Interviewer: How does a nanobody grip a site that mixes greasy helices, a strand with backbone to pair, and scattered charges? The target is a cytoskeleton assembly control protein from Rhodopirellula europaea, possibly just one domain.

Target: MTEKKVAKSVDVLDSTKTRTWIDNTGNWGTDGRLVEVRENEIQILKTNGRTCTVPMERLSEADRAYVDSIRAQVSELLFAMASVD

Starting nanobody: QVQLQESGGGLVQPGGSLRLSCAASGRISSSYAMSWFRQAPGKEREFVAVALGGGGITFYADSVQGRFTVSRDDAKNTVYLQMNSLKPEDTAVYYCAILSLWLTRRPRAYWGQGTQVTVSS

This is the structural model for those sequences.
């Protein structure tokens, strides 16, 4: 595993970024950070300290792309765990 | 040097629950992932769940979603796996693993010795 790949994986380990989430209708939104990714839904910890669960199909295209990017980074991290002593 | 000790495995009937714990000893930096893998006889080790550090994100294998919950206590360097609604196909040796980058500037994966979970009627 190269140092560049490891550095990118470290960003996932170190950060949960507060962001504005908007659903695919535009009628719901919240500020919060991603805290759990499941196959068909996510959990967001809102800035008010409460959590909500959002189906992947309800996410805006941009938010879905963000979640998919996080999935890809985690897959690389887990592959690195299996490959590192 | 990081050492991992799993506990909480055992024999349980289908539909039952178990809670696994994995305590890490030694120096661990703040940037690490704590995870669970499992290996059934004659099969490859497979991912179960991961809790990323720093209030980070959790992920689950599709086969355990909704039934298993991973959590961690960063003050105690301990990761937990709550397993509910257990099925015979969950029978395996469960391993905890930590990926740590801070200690060596190279990634290091640390594995426990495993704890047996058997789901059988």
């Amino acid at each position: 595993m190269t140092e560049k790949k490891v550095a990118k994986s470290v960003d996932v380990l170190d950060s949960t970024k507060t962001r504005t989430w908007i659903d695919n209708t535009g009628n719901w939104g919240t500020d919060g950070r991603l805290v759990e990714v499941r196959e068909n839904e996510i959990q967001i910890l809102k800035t008010n300290g409460r959590t909500c669960t959002v189906p992947m199909e309800r996410l805006s295209e941009a938010d879905r792309a963000y979640v998919d990017s996080i999935r890809a980074q985690v897959s690389e991290l887990l592959f690195a765990m299996a490959s590192v002593d | 040097q990081v050492q991992l000790q799993e506990s909480g495995g055992g024999l349980v009937q289908p539909g039952g629950s178990l809670r696994l714990s994995c305590a890490a000893s030694g120096r661990i930096s703040s940037s690490y992932a704590m995870s669970w893998f499992r290996q059934a006889p004659g099969k490859e080790r497979e991912f179960v769940a991961v809790a990323l550090g720093g209030g980070g994100i959790t992920f689950y294998a599709d086969s355990v979603q909704g039934r298993f919950t991973v959590s961690r206590d960063d003050a105690k360097n301990t990761v937990y796996l709550q397993m509910n609604s257990l099925k015979p196909e969950d029978t395996a040796v469960y391993y905890c693993a930590i990926l740590s980058l801070w200690l060596t500037r190279r990634p290091r994966a640390y594995w426990g010795q495993g704890t047996q979970v058997t789901v059988s009627s």

Designer: It must cover nonpolar surface while satisfying the polar groups it buries. Every structure and binding effect here, however believable, is computed, not measured. Numbering is sequential along each chain, not an antibody scheme. Each mutant is built on and compared with the incumbent, the best design so far.

Interviewer: What do V50S and T58W do in the nanobody's CDR2?

Designer: The mutant is a far poorer predicted binder. V50 rests on target L78, and T58 pairs backbones with target V35 and V37. The mutant has no reliable placement, so lost nonpolar contact and added bulk are both only suspects.

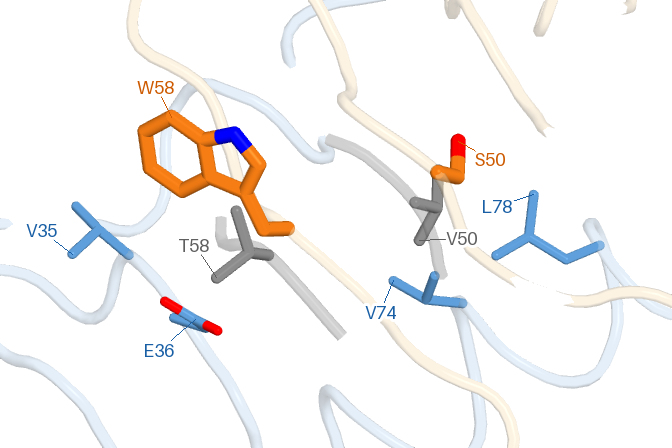
V50S and T58W near target V35, E36, V74 and L78, with old side chains gray, new ones orange and target residues blue. Here and below, any dashes link polar atoms that lie close in one sampled model; some don't hold up in repeat predictions, and the text doesn't count them.

Interviewer: And G56S, in the same loop?

Designer: It is a poorer predicted binder. G56 only grazes target T16 and V35, yet serine leaves the docking uncertain. Perhaps the loop needs glycine's backbone freedom.

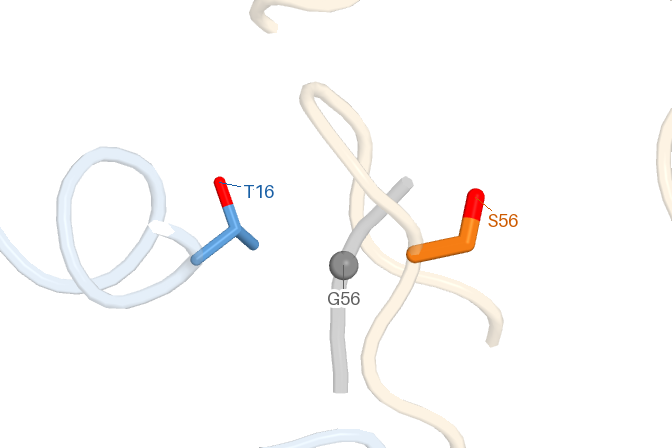
G56S beside target T16.

Interviewer: What about L52I?

Designer: That gives a better predicted binder and becomes the incumbent. Leucine lies against target V12, whereas isoleucine brushes L13, V74 and L77. Binder P107 also reaches target E3, but other contacts vanish, so the gain has no clear explanation.

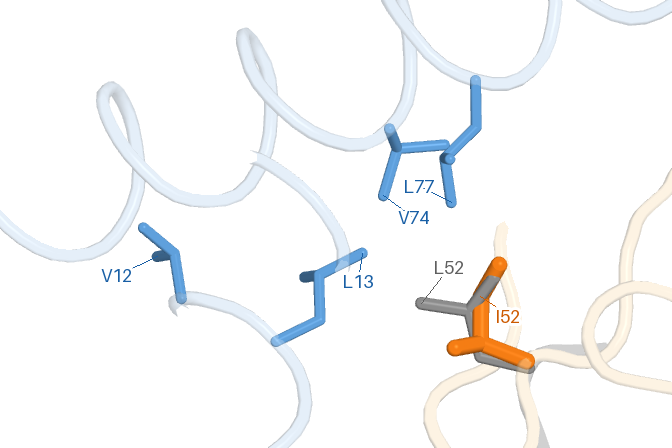
L52I among target V12, L13, V74 and L77.

Interviewer: G56I, with L99F and R105T in CDR3?

Designer: Predicted binding is far poorer, with no dependable pose. The changes replace that glycine, a leucine against target L77 and M81, and an arginine salt-bridged to target D11. Any could be responsible.

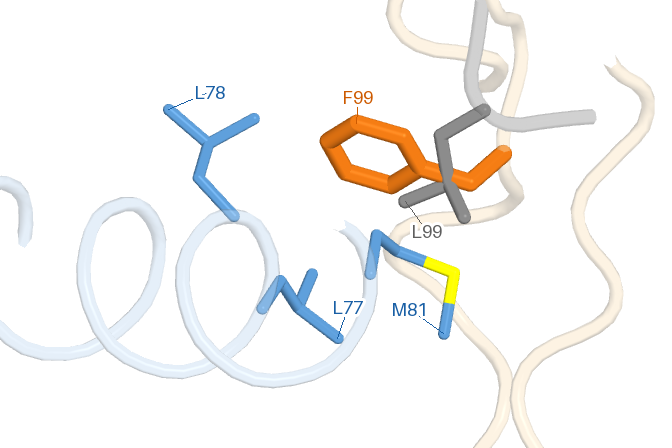
L99F near target L77, L78 and M81.

Interviewer: How about Y32L, I57R and I98F, one in each CDR?

Designer: Together they make a far poorer predicted binder, which cannot be placed with confidence. Y32 covers target V10, L13 and L77 and hydrogen-bonds to D14; I98 skims target M81. I57 meets target T16, L34 and V35, mostly nonpolar company that may disfavor arginine, though nothing isolates it.

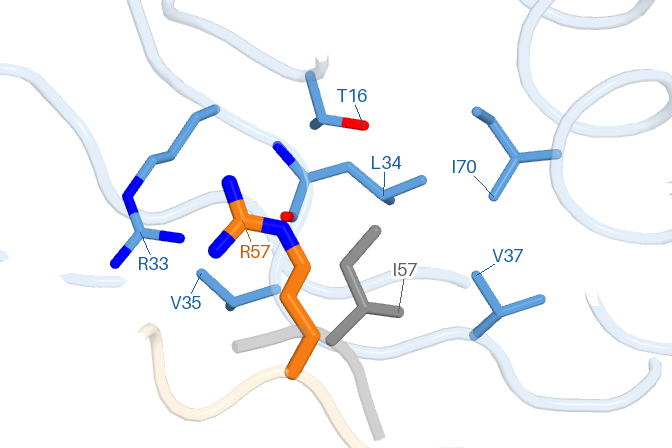
I57R, laid onto the earlier design's pose, near target T16, L34 and V35.

Interviewer: F59L with L99G?

Designer: This mutant is also a far poorer predicted binder. F59 in CDR2 sits against target V37, I70, R71 and V74, and L99 against target L77 and M81. Both changes shrink nonpolar side chains, which plausibly explains why no convincing complex emerges.

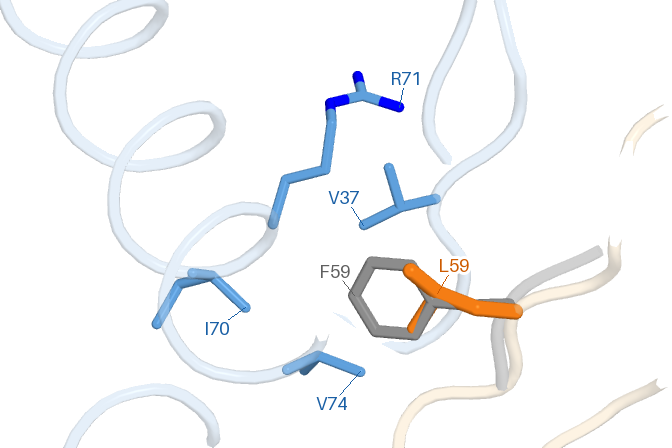
F59L among target V37, I70, R71 and V74.

Interviewer: What does Y32F do in CDR1?

Designer: It is a comparable predicted binder, so the incumbent stays. The ring still covers target V10, L13 and L77, and touches D14 without the hydrogen bond. The hydroxyl seems dispensable.

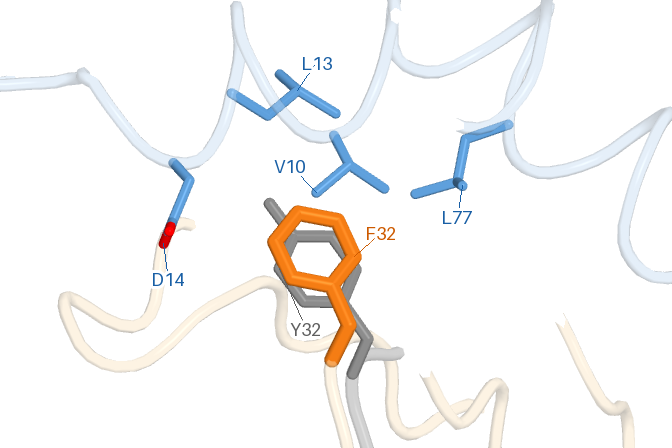
Y32F beside target V10, L13, D14 and L77.

Interviewer: And P107F in CDR3?

Designer: The result is a far poorer predicted binder. Proline nestles against target E3 and V6, while phenylalanine yields no trustworthy arrangement. The ring may be too large, or the loop may need proline's rigidity.

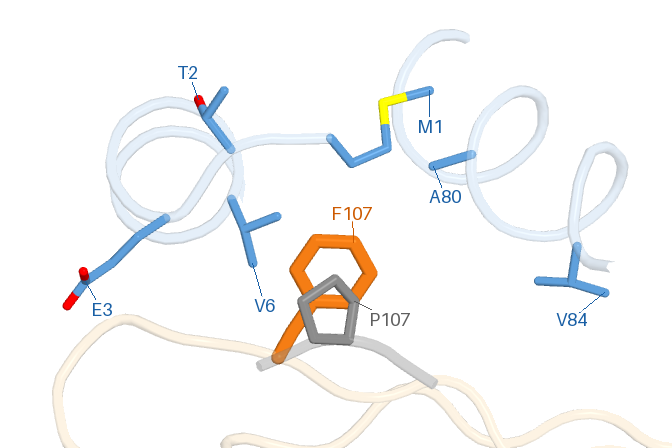
P107F near target E3, V6, A80 and V84.

Interviewer: What happens with I57L and T58L?

Designer: The pair makes a better predicted binder, and both carry forward. L57 keeps target L34 and V35 but leaves T16. L58 preserves the backbone pairing with target V35 and V37 and adds packing on E36. That extra cover may help, although the credit cannot be divided.

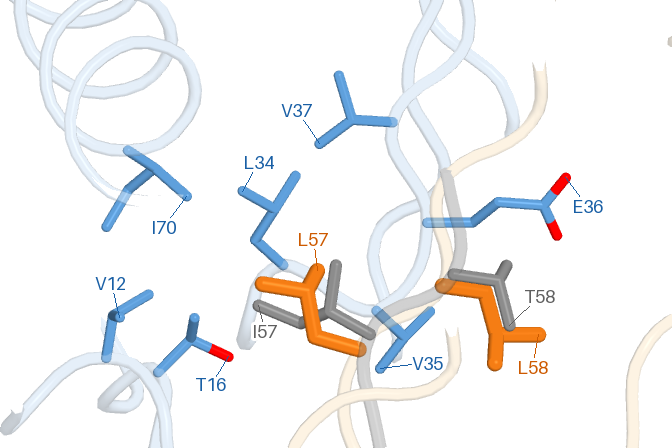
I57L and T58L along target L34, V35, E36 and V37.

Interviewer: I52M, G54R and G55S, all in CDR2?

Designer: We get a better predicted binder, the new incumbent. I52 meets target L13 and V74; methionine reaches V10, L13, D14 and L77. Neither glycine has a steady contact, but R54 and S55 both hydrogen-bond through their backbones to target D14, and S55 also bonds to R33 and the backbone of L13. Binder S35 and F37 gain target M81. The added polar network may matter, but no change is isolated.

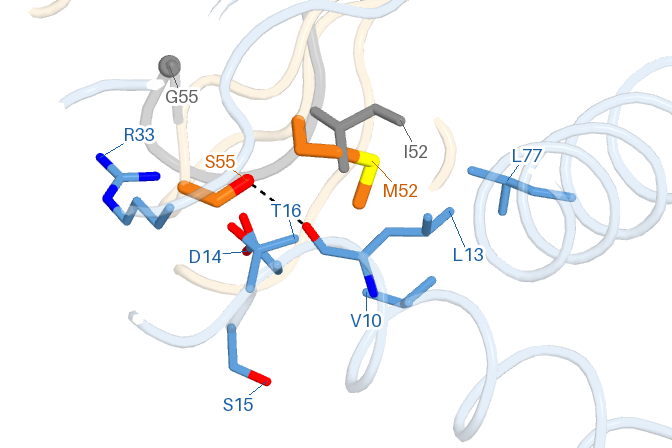
I52M and G55S near target V10, L13, D14 and R33.

Interviewer: Then R54Y and S55N?

Designer: They produce a far poorer predicted binder. Y54 merely grazes target D14 and S15, while N55 bonds to target S15 and R33. Binder G53 gains a backbone bond to target L13, but losing the bonds to D14 probably outweighs it.

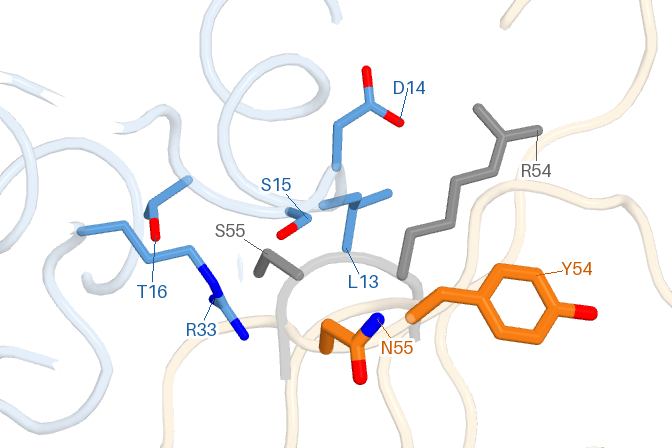
R54Y and S55N near target L13, D14, S15 and R33.

Interviewer: What of L101H in CDR3?

Designer: It comes out a far poorer predicted binder. Leucine lies on target A7 and V10, and histidine makes no lasting contact. That small greasy patch apparently wants a nonpolar partner.

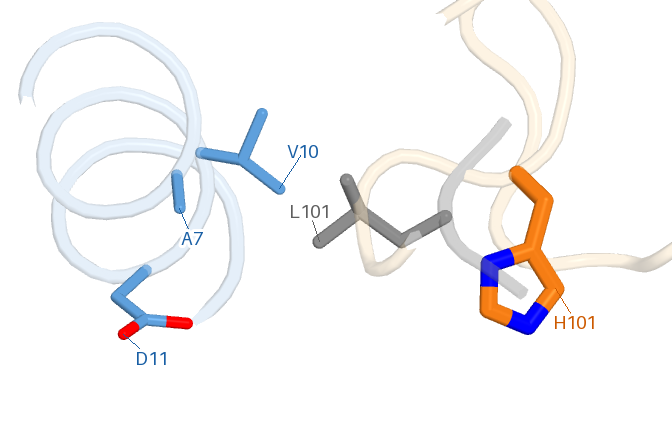
L101H near target A7, V10 and D11.

Interviewer: And L99I alone?

Designer: That is a far poorer predicted binder, even though isoleucine still touches target L77 and M81. Branching next to the backbone may fit badly, but the contacts do not settle it.

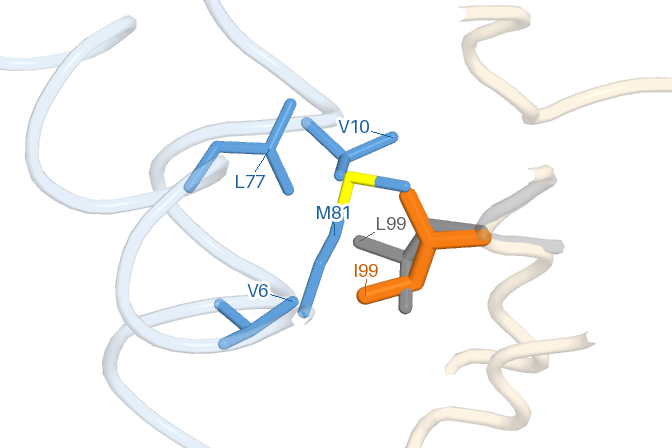
L99I near target V6, V10, L77 and M81.

Interviewer: W102D, also in CDR3?

Designer: It is neither a better nor a poorer predicted binder, and is not kept. Neither side chain holds the target steadily, which probably explains the tolerance. Binder M52 slips off target V10 and D14 without evident cost.

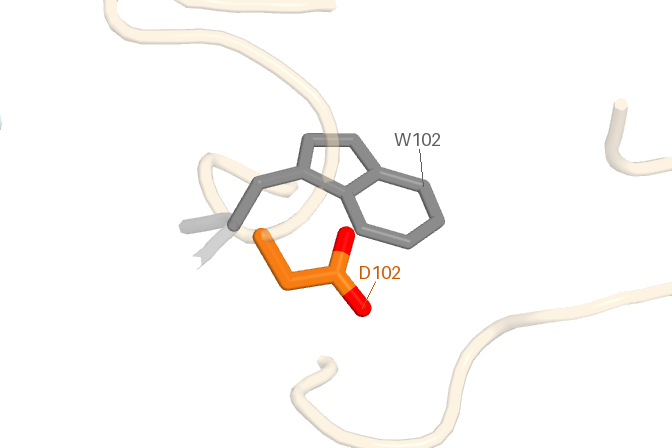
W102D, with no target residue close enough to draw.

Interviewer: S35G, L99V and R106S?

Designer: This combination is a far poorer predicted binder. G35 gives up target M81, and S106 loses arginine's salt bridge to target E3. V99 still meets target L77 and M81 but branches like isoleucine. Each could contribute.

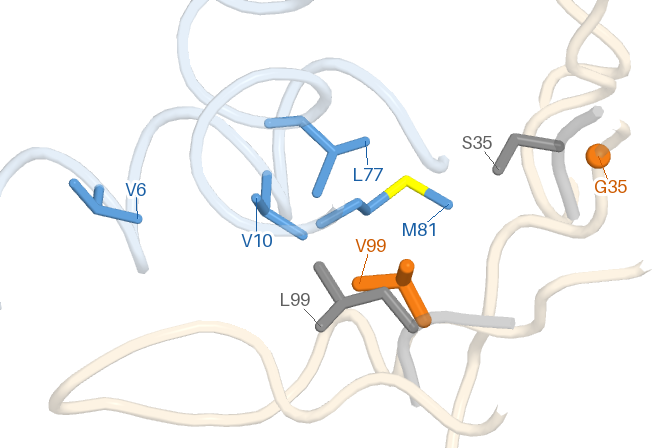
L99V and S35G near target V6, V10, L77 and M81.

Interviewer: How does A97H fare, at the base of CDR3?

Designer: Histidine makes a poorer predicted binder. It presses on target M81, which alanine only skims, while binder S35 loses that contact. A bulky polar ring may suit methionine badly.

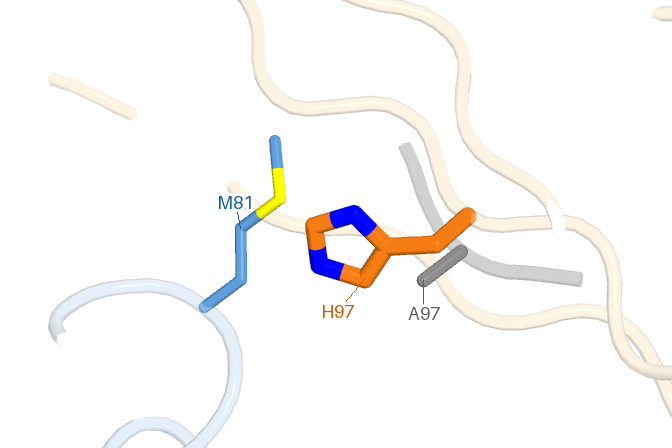
A97H beside target M81.

Interviewer: And A33P in CDR1?

Designer: It yields a better predicted binder and takes over as incumbent. Alanine brushes target L77 and M81, proline brushes V10, and binder A109 leaves target V84. Contacts do not explain the gain; proline may stiffen the loop usefully.

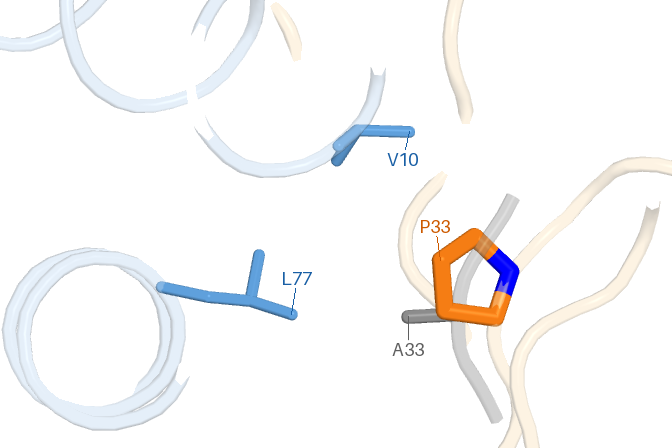
A33P near target V10 and L77.

Interviewer: What about P33I, L57F and P107V?

Designer: The mutant is a far poorer predicted binder. I33 packs against target V10, V107 retains target E3 and V6, and F57 spreads beyond target L34 and V35 toward I70 and V74. However, binder L58 and Y60 lose their backbone bonds to target V37. Disturbed strand pairing or the missing prolines could be the cause.

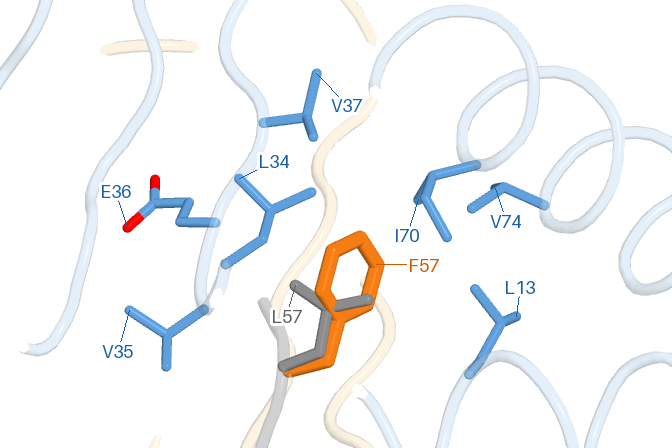
L57F among target L13, L34, V35, V37, I70 and V74.

Interviewer: Which design is best overall?

Designer: The one carrying A33P, L52M, G54R, G55S, I57L and T58L, a far better predicted binder than the start.

Final nanobody: QVQLQESGGGLVQPGGSLRLSCAASGRISSSYPMSWFRQAPGKEREFVAVAMGRSGLLFYADSVQGRFTVSRDDAKNTVYLQMNSLKPEDTAVYYCAILSLWLTRRPRAYWGQGTQVTVSS

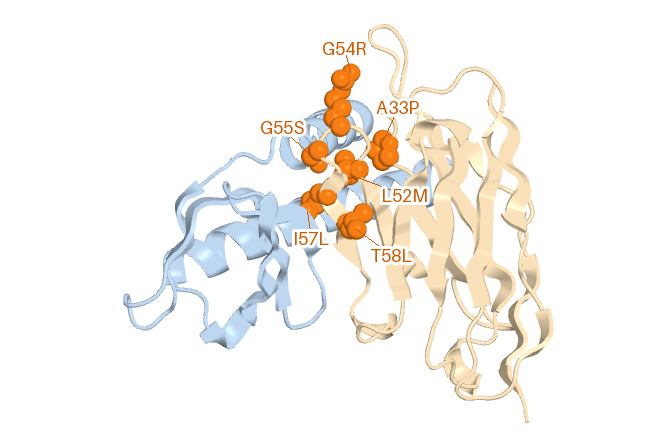
The final complex, target pale blue and binder pale orange, with side chains that differ from the start as orange spheres.

Interviewer: So what does this target want?

Designer: The predictions favor nonpolar cover on its helices: binder L99 on target M81, L101 on V10, F59 on V74, and framework F37 and F47 on L78. They favor binder L58 and Y60 pairing backbones with the target strand around V37, with leucine alongside at 57. Binder M52, R54 and S55 gather around target D14, while R106 and P107 meet target E3.

In the binder, they favor keeping glycine at 56 and proline at 33 and 107, and avoiding isoleucine at 99 and histidine at 97 or 101. Position 102 and the Y32 hydroxyl look forgiving. Extra contact alone does not ensure better predicted binding, particularly when backbone hydrogen bonds are lost along the way.